Target, a SlyX family protein from Archaea: MNQQEELMDSILNTDLEIIETVRSLQKENWNDENLKNQVTDLLKIHDETITKLRSLQSDDHGCDCGHDHS

Starting binder, a 125-residue nanobody (VHH): QVQLQESGGGLVQAGGSLRLSCAASGRTISDYAMGWFRKAPGKEREFVAAIRRISGIIYYADSVKGRFAFSRDNAKNTVYLQMNSLKPEDTAVYYCVAAKYLMGGGYSADDYDYWGQGTQVTVSS

The predicted pose of the binder on its target:
């Protein structure tokens, strides 16, 4: 799998974990600090992964033209 | 895709310990949600323990909390299940499981796409 596909897979898996963590938090009536922290950490991972993906798309257009990239 | 091979099962006295290993090949385990299920004769497959792919959070069935410890060694492409204070009711075939996309909470056998062949654990009284 190339780097773009890996980042897209990571985003999808991160989002699935966010959904399950939020469902757990909802069952606890939004009263679980550990689950709140887990959501916060996962949102940070999501944002970082998005940033990497956007940077890769920009680099793919302008950098190593036709060299060592798959 | 990913292939899973369990080992470390056997016969042990109640109160004893075993460590199960699950070696993965074909793919890197950090790309998967991983877990352990068990099947005793006459029973449905039962969730034992799992690790989430992204967060790395490990979670357990209530029946094994405090007695079993899940771990992951990415360098060896292997997950482990340390089983302590074993009881006769822990007797089962233990399966290593994986999912690339975990669409549920990971507590159902149907949440996992890849299954090892299993290793027998027998706990005698």
């Amino acid at each position: 799998m190339n780097q773009q596909e890996e980042l897209m897979d990571s985003i999808l898996n991160t989002d699935l974990e966010i959904i399950e963590t939020v469902r757990s938090l909802q069952k606890e009536n939004w009263n679980d600090e550990n689950l709140k922290n887990q959501v916060t950490d996962l949102l940070k991972i999501h944002d970082e992964t998005i940033t990497k993906l956007r940077s890769l798309q920009s680099d793919d257009h302008g950098c190593d033209c036709g060299h060592d990239h798959s | 895709q990913v292939q899973l091979q369990e080992s470390g099962g056997g016969l042990v006295q109640a109160g004893g310990s075993l460590r199960l290993s699950c070696a993965a090949s074909g793919r890197t385990i950090s790309d998967y949600a991983m877990g352990w299920f068990r099947k005793a004769p006459g029973k449905e497959r039962e969730f034992v323990a799992a690790i989430r792919r992204i967060s790395g959070i490990i979670y357990y069935a209530d029946s094994v909390k405090g007695r079993f410890a899940f771990s992951r060694d990415n360098a060896k492409n292997t997950v482990y299940l340390q089983m302590n204070s074993l009881k006769p009711e822990d007797t089962a075939v233990y399966y290593c499981v994986a999912a690339k996309y975990l669409m549920g909470g990971g507590y159902s056998a149907d949440d996992y796409d890849y299954w090892g062949q299993g290793t027998q654990v027998t706990v005698s009284s």

The site is a helical surface made up of target residues D9, S10, L12, N13, T14, L16, E17, E20, Q38, D41, L42 and I45, a mixture of acidic, neutral polar and aliphatic side chains. Numbering is sequential along each chain and follows no antibody scheme. All structures and binding outcomes described here are predicted by computation, and none has been measured.

The starting nanobody meets the site with two loops. In CDR2, binder residues R52 to S55 gather around target E17, while binder I54 also reaches target N13, T14, L42 and I45, and binder I57 rests on target Q38. In CDR3, binder K100 forms a salt bridge with target D9 and a backbone hydrogen bond to target N13. Binder Y101 hydrogen-bonds to target D9 and lies against target L12, and binder M103 covers target L16. Each design makes one or more replacements in the binder and is compared with the parent sequence, meaning the best sequence up to that point.

Relative to the parent sequence, R52→H/I54→V/L102→Y greatly weakens the predicted association with the target. The design has no reliable bound structure. In the parent, R52 lies against target E17, I54 fits among polar and aliphatic target side chains, and L102 only grazes target N13 and L16. Histidine gives up most of the positive charge and valine shortens a well-surrounded side chain, but the loss cannot be assigned to any one replacement.

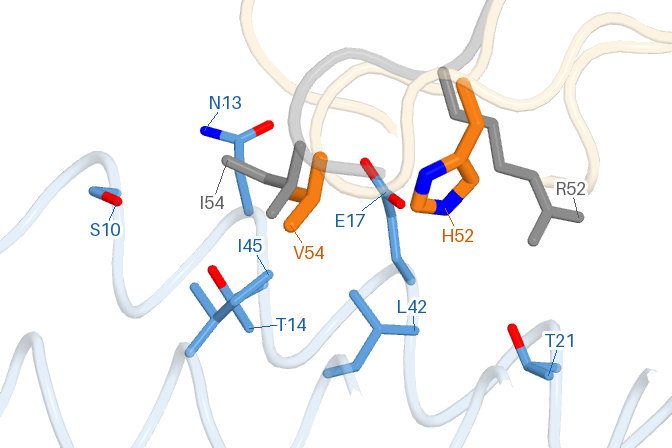
R52→H and I54→V laid onto the parent pose near target N13, T14, E17, L42 and I45, with old side chains in gray, new ones in orange and target residues in blue. Throughout, dashed lines are the polar contacts of just the one model drawn; the discussion ignores those that don't recur across predictions.

If R52→N is made alone, the parent sequence is expected to remain by far the better binder. The model again fails to place the nanobody with confidence. Asparagine is shorter than arginine and uncharged, which suggests that the length of R52, its charge or both matter beside the acidic target E17.

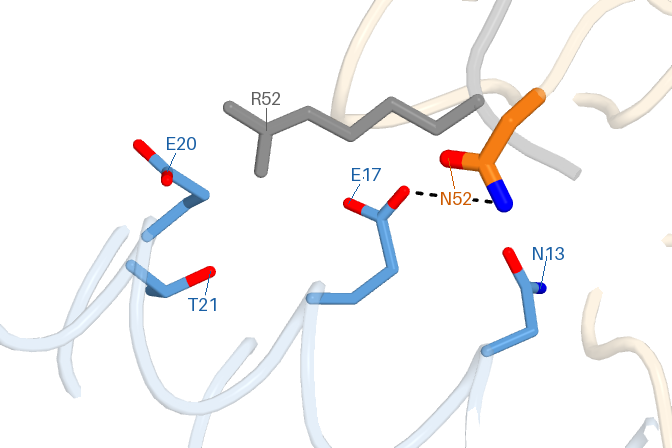
R52→N with target N13, E17, E20 and T21.

For L102→M, predicted affinity is similar to that of the parent sequence, which is retained. Leucine at this CDR3 position brushes target N13 and L16, and methionine brushes only L16. Exchanging one medium-sized hydrophobic side chain for another appears to matter little where contact is so light.

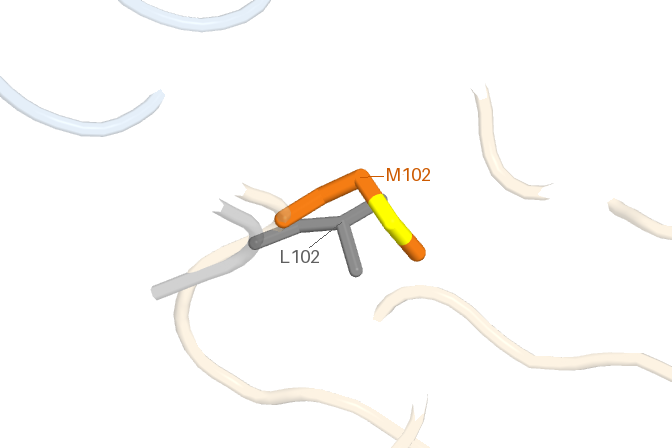
L102→M, with no target residue close enough to be drawn.

The combination R52→N/K100→M/M103→I sharply weakens the modelled association. No dependable pose emerges. Methionine cannot reproduce the salt bridge from K100 to target D9, and isoleucine puts a branched side chain where M103 meets target L16. Because R52→N is already enough to cause a loss of this kind, the design says little about the two CDR3 replacements.

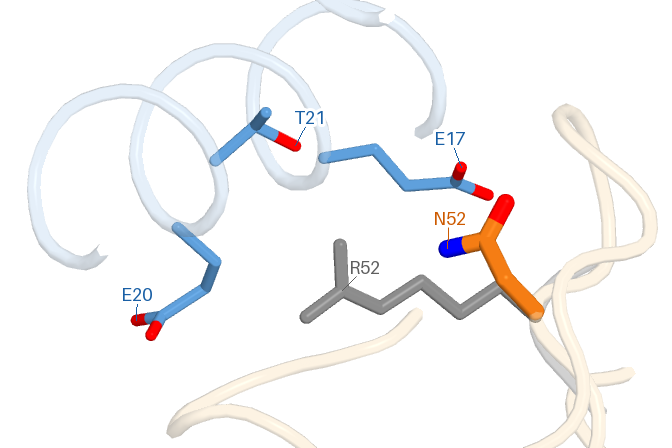
R52→N laid onto the parent pose, with target E17, E20 and T21.

With L102→K, the parent sequence is predicted to stay the better binder. The lysine trades the light contact of leucine with target N13 and L16 for a salt bridge to target E20, and binder R52 gains a hydrogen bond to target Q38. These gains do not explain the decline. One possibility is that a salt bridge at the edge of the site returns too little to offset the cost of partly removing the charges from water.

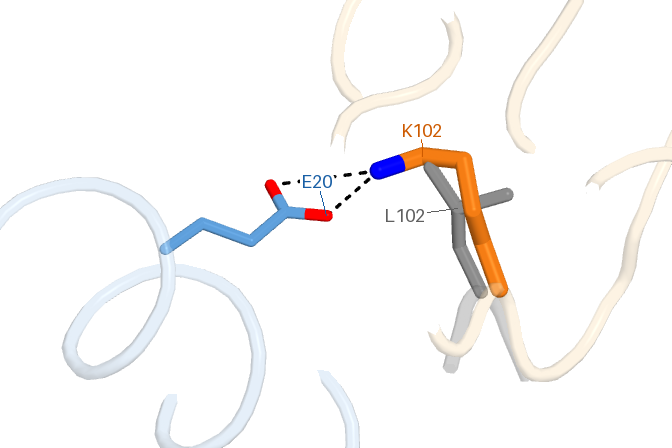
L102→K with target E20.

S55→L has a higher predicted affinity than the parent sequence. Serine at this CDR2 position hydrogen-bonds to target E17 through both its side chain and the backbone. Leucine keeps the backbone bond, loses the hydroxyl, and extends to pack against target Q38, D41 and L42. The added buried surface, including the nonpolar L42, probably outweighs the lost hydrogen bond. The replacement is carried forward into a new parent sequence.

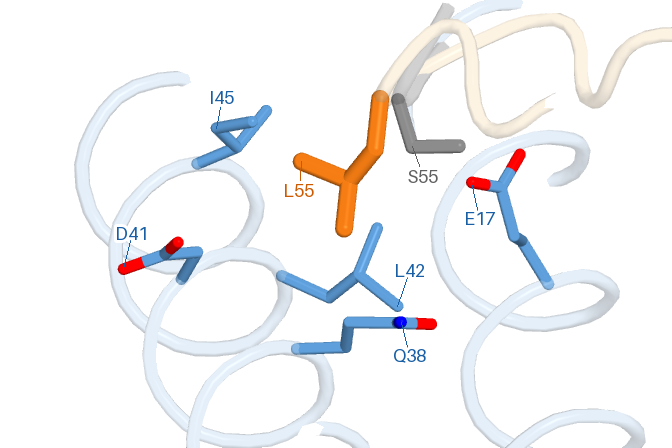
S55→L with target E17, Q38, D41, L42 and I45.

Against this parent, Y101→F greatly weakens the computed association. The tyrosine hydrogen-bonds to target D9 and packs against target D9, L12 and N13, whereas the phenylalanine design cannot be placed reliably. The only chemical difference is the hydroxyl group, so its bond to D9 may help to hold CDR3 in position in this particular sequence.

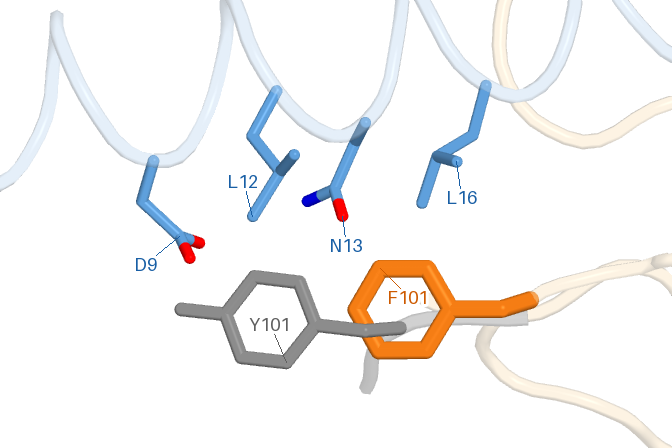
Y101→F with target D9, L12, N13 and L16.

If R53→I is introduced, the parent sequence is expected to be outperformed. Both residues pack against target N13 and make a backbone hydrogen bond to target E17, so the contacts do not account for the gain. The arginine forms no salt bridge, and a compact, β-branched side chain may provide the same packing with less flexibility to lose on binding. The parent sequence now carries R53→I/S55→L.

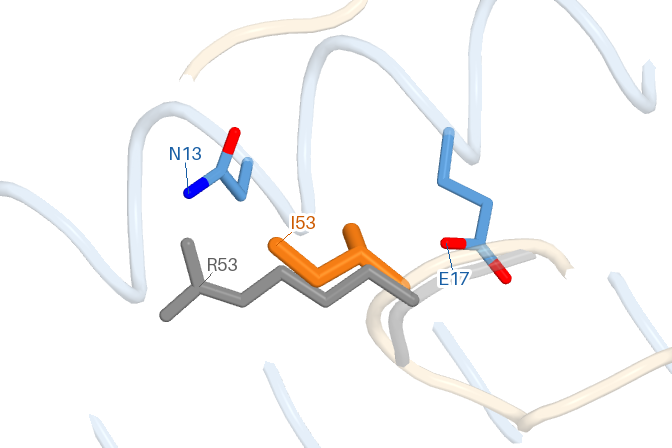
R53→I with target N13 and E17.

For R52→Y/I57→S/G105→Y, predicted affinity is far lower than that of the parent sequence. The bound arrangement becomes uncertain. The design removes the arginine beside target E17, shrinks the side chain resting on target Q38, and puts a large ring in place of a glycine that skims target E20. The loss agrees with the earlier designs lacking R52, although any of the three replacements could contribute.

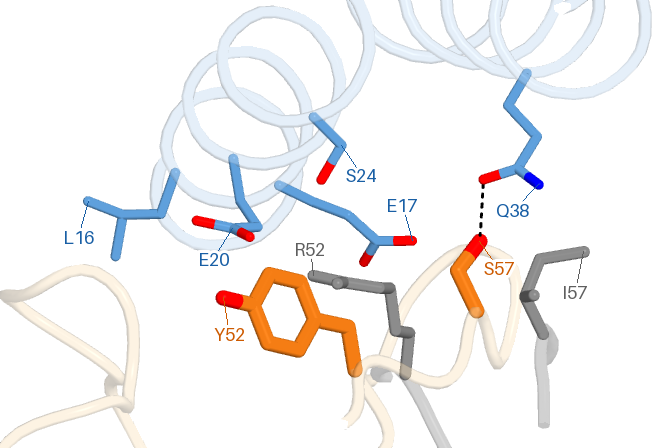
R52→Y and I57→S with target L16, E17, E20, S24 and Q38.

Repeated on the current parent sequence, L102→M leaves the predicted association essentially unchanged. Methionine and leucine both make only glancing contact with target N13 and L16. The improvements in CDR2 do not seem to make this peripheral position any more sensitive to the exchange, and leucine stays.

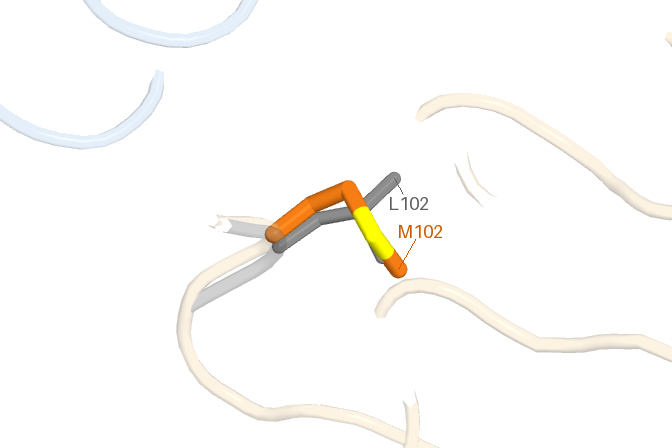
L102→M, shown without target residues because none lies close enough.

If I53→Y/I54→V/G104→W is applied, the parent sequence is predicted to be much the better binder. Y53 still packs against target N13 and hydrogen-bonds to it, but the backbone bond from this position to target E17 disappears. V54 keeps the contacts of isoleucine except that with target N13. W104, despite its size, only brushes target E20 and R23, where glycine brushed E20. A looser fit of CDR2 around target N13 and E17 is a plausible cause, but no replacement is isolated here.

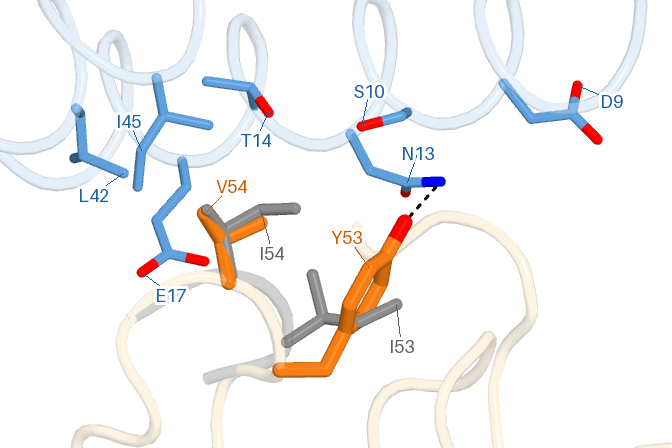
I53→Y and I54→V with target S10, N13, T14, E17, L42 and I45.

G105→Y alone gives a far lower computed affinity than the parent sequence. The glycine scarcely reaches target E20, while tyrosine packs against target E20 and R23, so the loss comes despite more contact. Glycine permits backbone conformations that are unfavorable for other residues, and CDR3 may need that freedom here. A ring lying on charged surface residues may offer little in return.

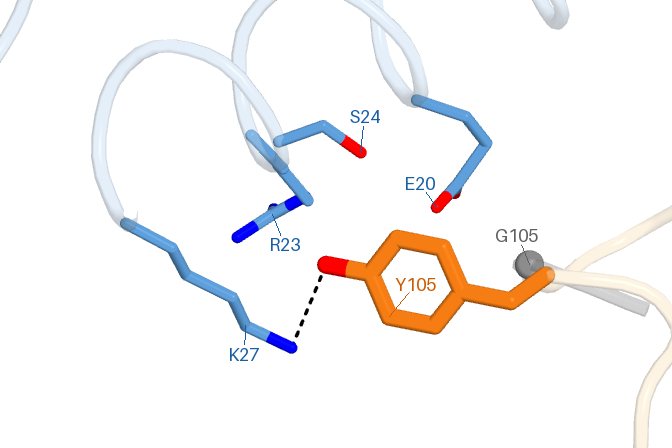
G105→Y with target E20, R23, S24 and K27.

Relative to the parent sequence, I53→E strongly weakens the modelled association. The packing of isoleucine against target N13 and its backbone bond to target E17 give way to a complex with no trustworthy pose. Since both arginine and isoleucine are accommodated here, the likely problem is a negative charge brought close to target E17 on an already acidic surface.

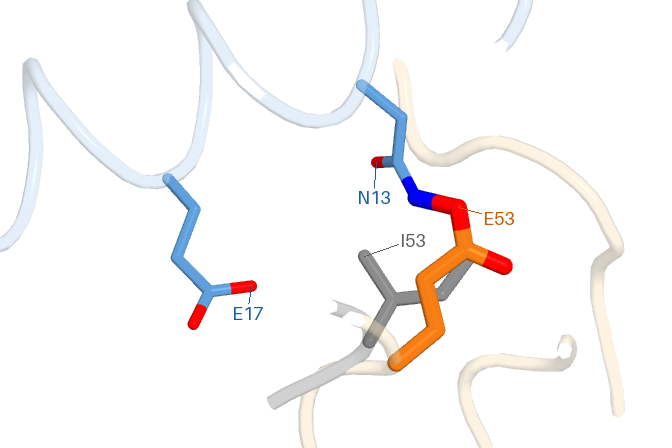
I53→E with target N13 and E17.

With M103→Y, the parent sequence is expected to be matched as a binder, and it is kept. Methionine and tyrosine both pack against target L16. A flexible thioether and an aromatic ring seem to cover this leucine about equally well.

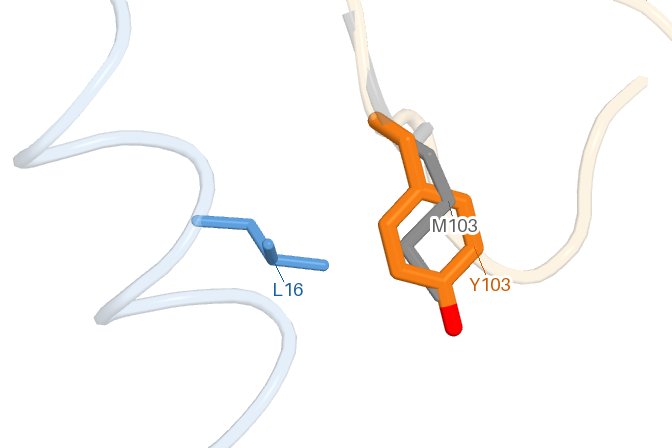
M103→Y with target L16.

For Y101→F/L102→M/M103→Y, predicted affinity is higher than that of the parent sequence. F101 loses the hydrogen bond to target D9 but still packs against target D9, L12 and N13. M102 remains in light contact with target N13 and L16, and Y103 takes over the packing against L16. Tested singly, Y101→F is strongly unfavorable and the other two are neutral, and the contacts do not explain this reversal. The three neighbors may settle together, or R53→I, absent from the earlier test of Y101→F, may make the hydroxyl dispensable. All three replacements are carried forward, with none credited individually.

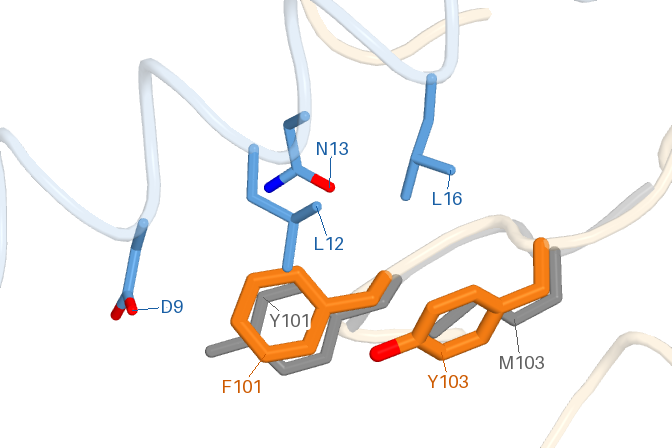
Y101→F and M103→Y with target D9, L12, N13 and L16.

Against the new parent sequence, I54→Y greatly weakens the predicted association. No credible complex is obtained. Isoleucine sits among target N13, T14, E17, L42 and I45 and makes a backbone hydrogen bond to E17. A tyrosine ring is probably too large for this space and may displace the surrounding CDR2 contacts.

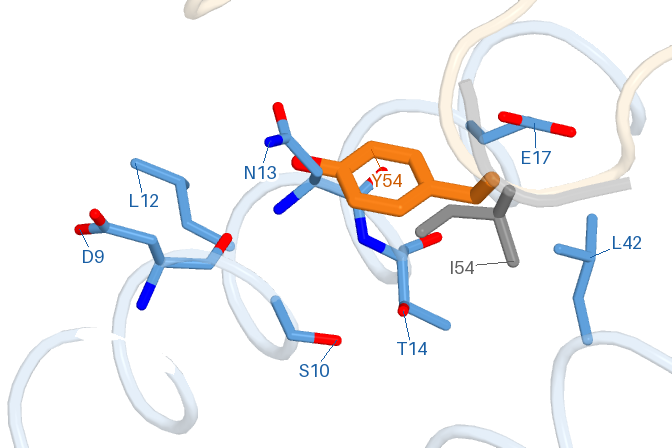
I54→Y laid onto the parent pose, with target S10, N13, T14, E17 and L42.

If G104→S is made, the design is expected to bind about as well as the parent sequence. Serine, like glycine, only just reaches target E20. A small polar side chain appears to be tolerated at this edge of the site without adding anything useful, and glycine is retained.

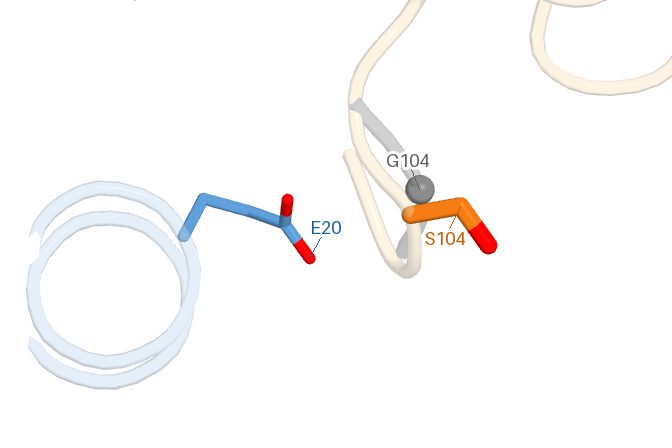
G104→S with target E20.

The best sequence overall carries R53→I/S55→L/Y101→F/L102→M/M103→Y. It is predicted to bind far better than the starting nanobody, and its interface is modelled with confidence.

Best sequence: QVQLQESGGGLVQAGGSLRLSCAASGRTISDYAMGWFRKAPGKEREFVAAIRIILGIIYYADSVKGRFAFSRDNAKNTVYLQMNSLKPEDTAVYYCVAAKFMYGGGYSADDYDYWGQGTQVTVSS

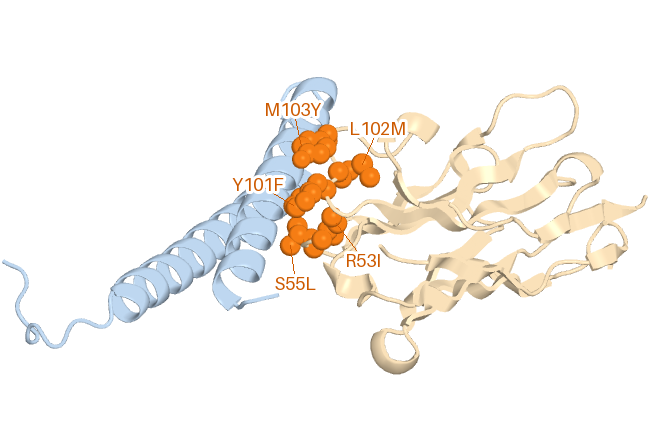
The final complex, with the target in pale blue, the binder in pale orange and the side chains that differ from the start as orange spheres.

The predictions favor a binder whose CDR2 surrounds target E17, with arginine at position 52 and backbone hydrogen bonds from positions 53 to 55. The side chains at those three positions are best aliphatic: isoleucine at 53 against target N13, isoleucine at 54 reaching target T14, L42 and I45, and leucine at 55 against target Q38 and L42. Binder I57 adds packing on target Q38. In CDR3, the favored arrangement keeps K100 paired with target D9, an aromatic ring at 101 over target D9, L12 and N13, and methionine or tyrosine at 103 on target L16. Phenylalanine at 101 is favored only alongside M102 and Y103, and neither K100 nor I57 is tested alone. Position 102 accepts leucine or methionine, and position 104 glycine or serine.

The predictions argue against replacing binder R52, placing an acidic residue at 53, or introducing a bulky ring at 54 or 105. They also give no reason to reach for target E20 and R23 at the rim of the site, since both the salt bridge from K102 and the added packing from Y105 come with weaker predicted binding.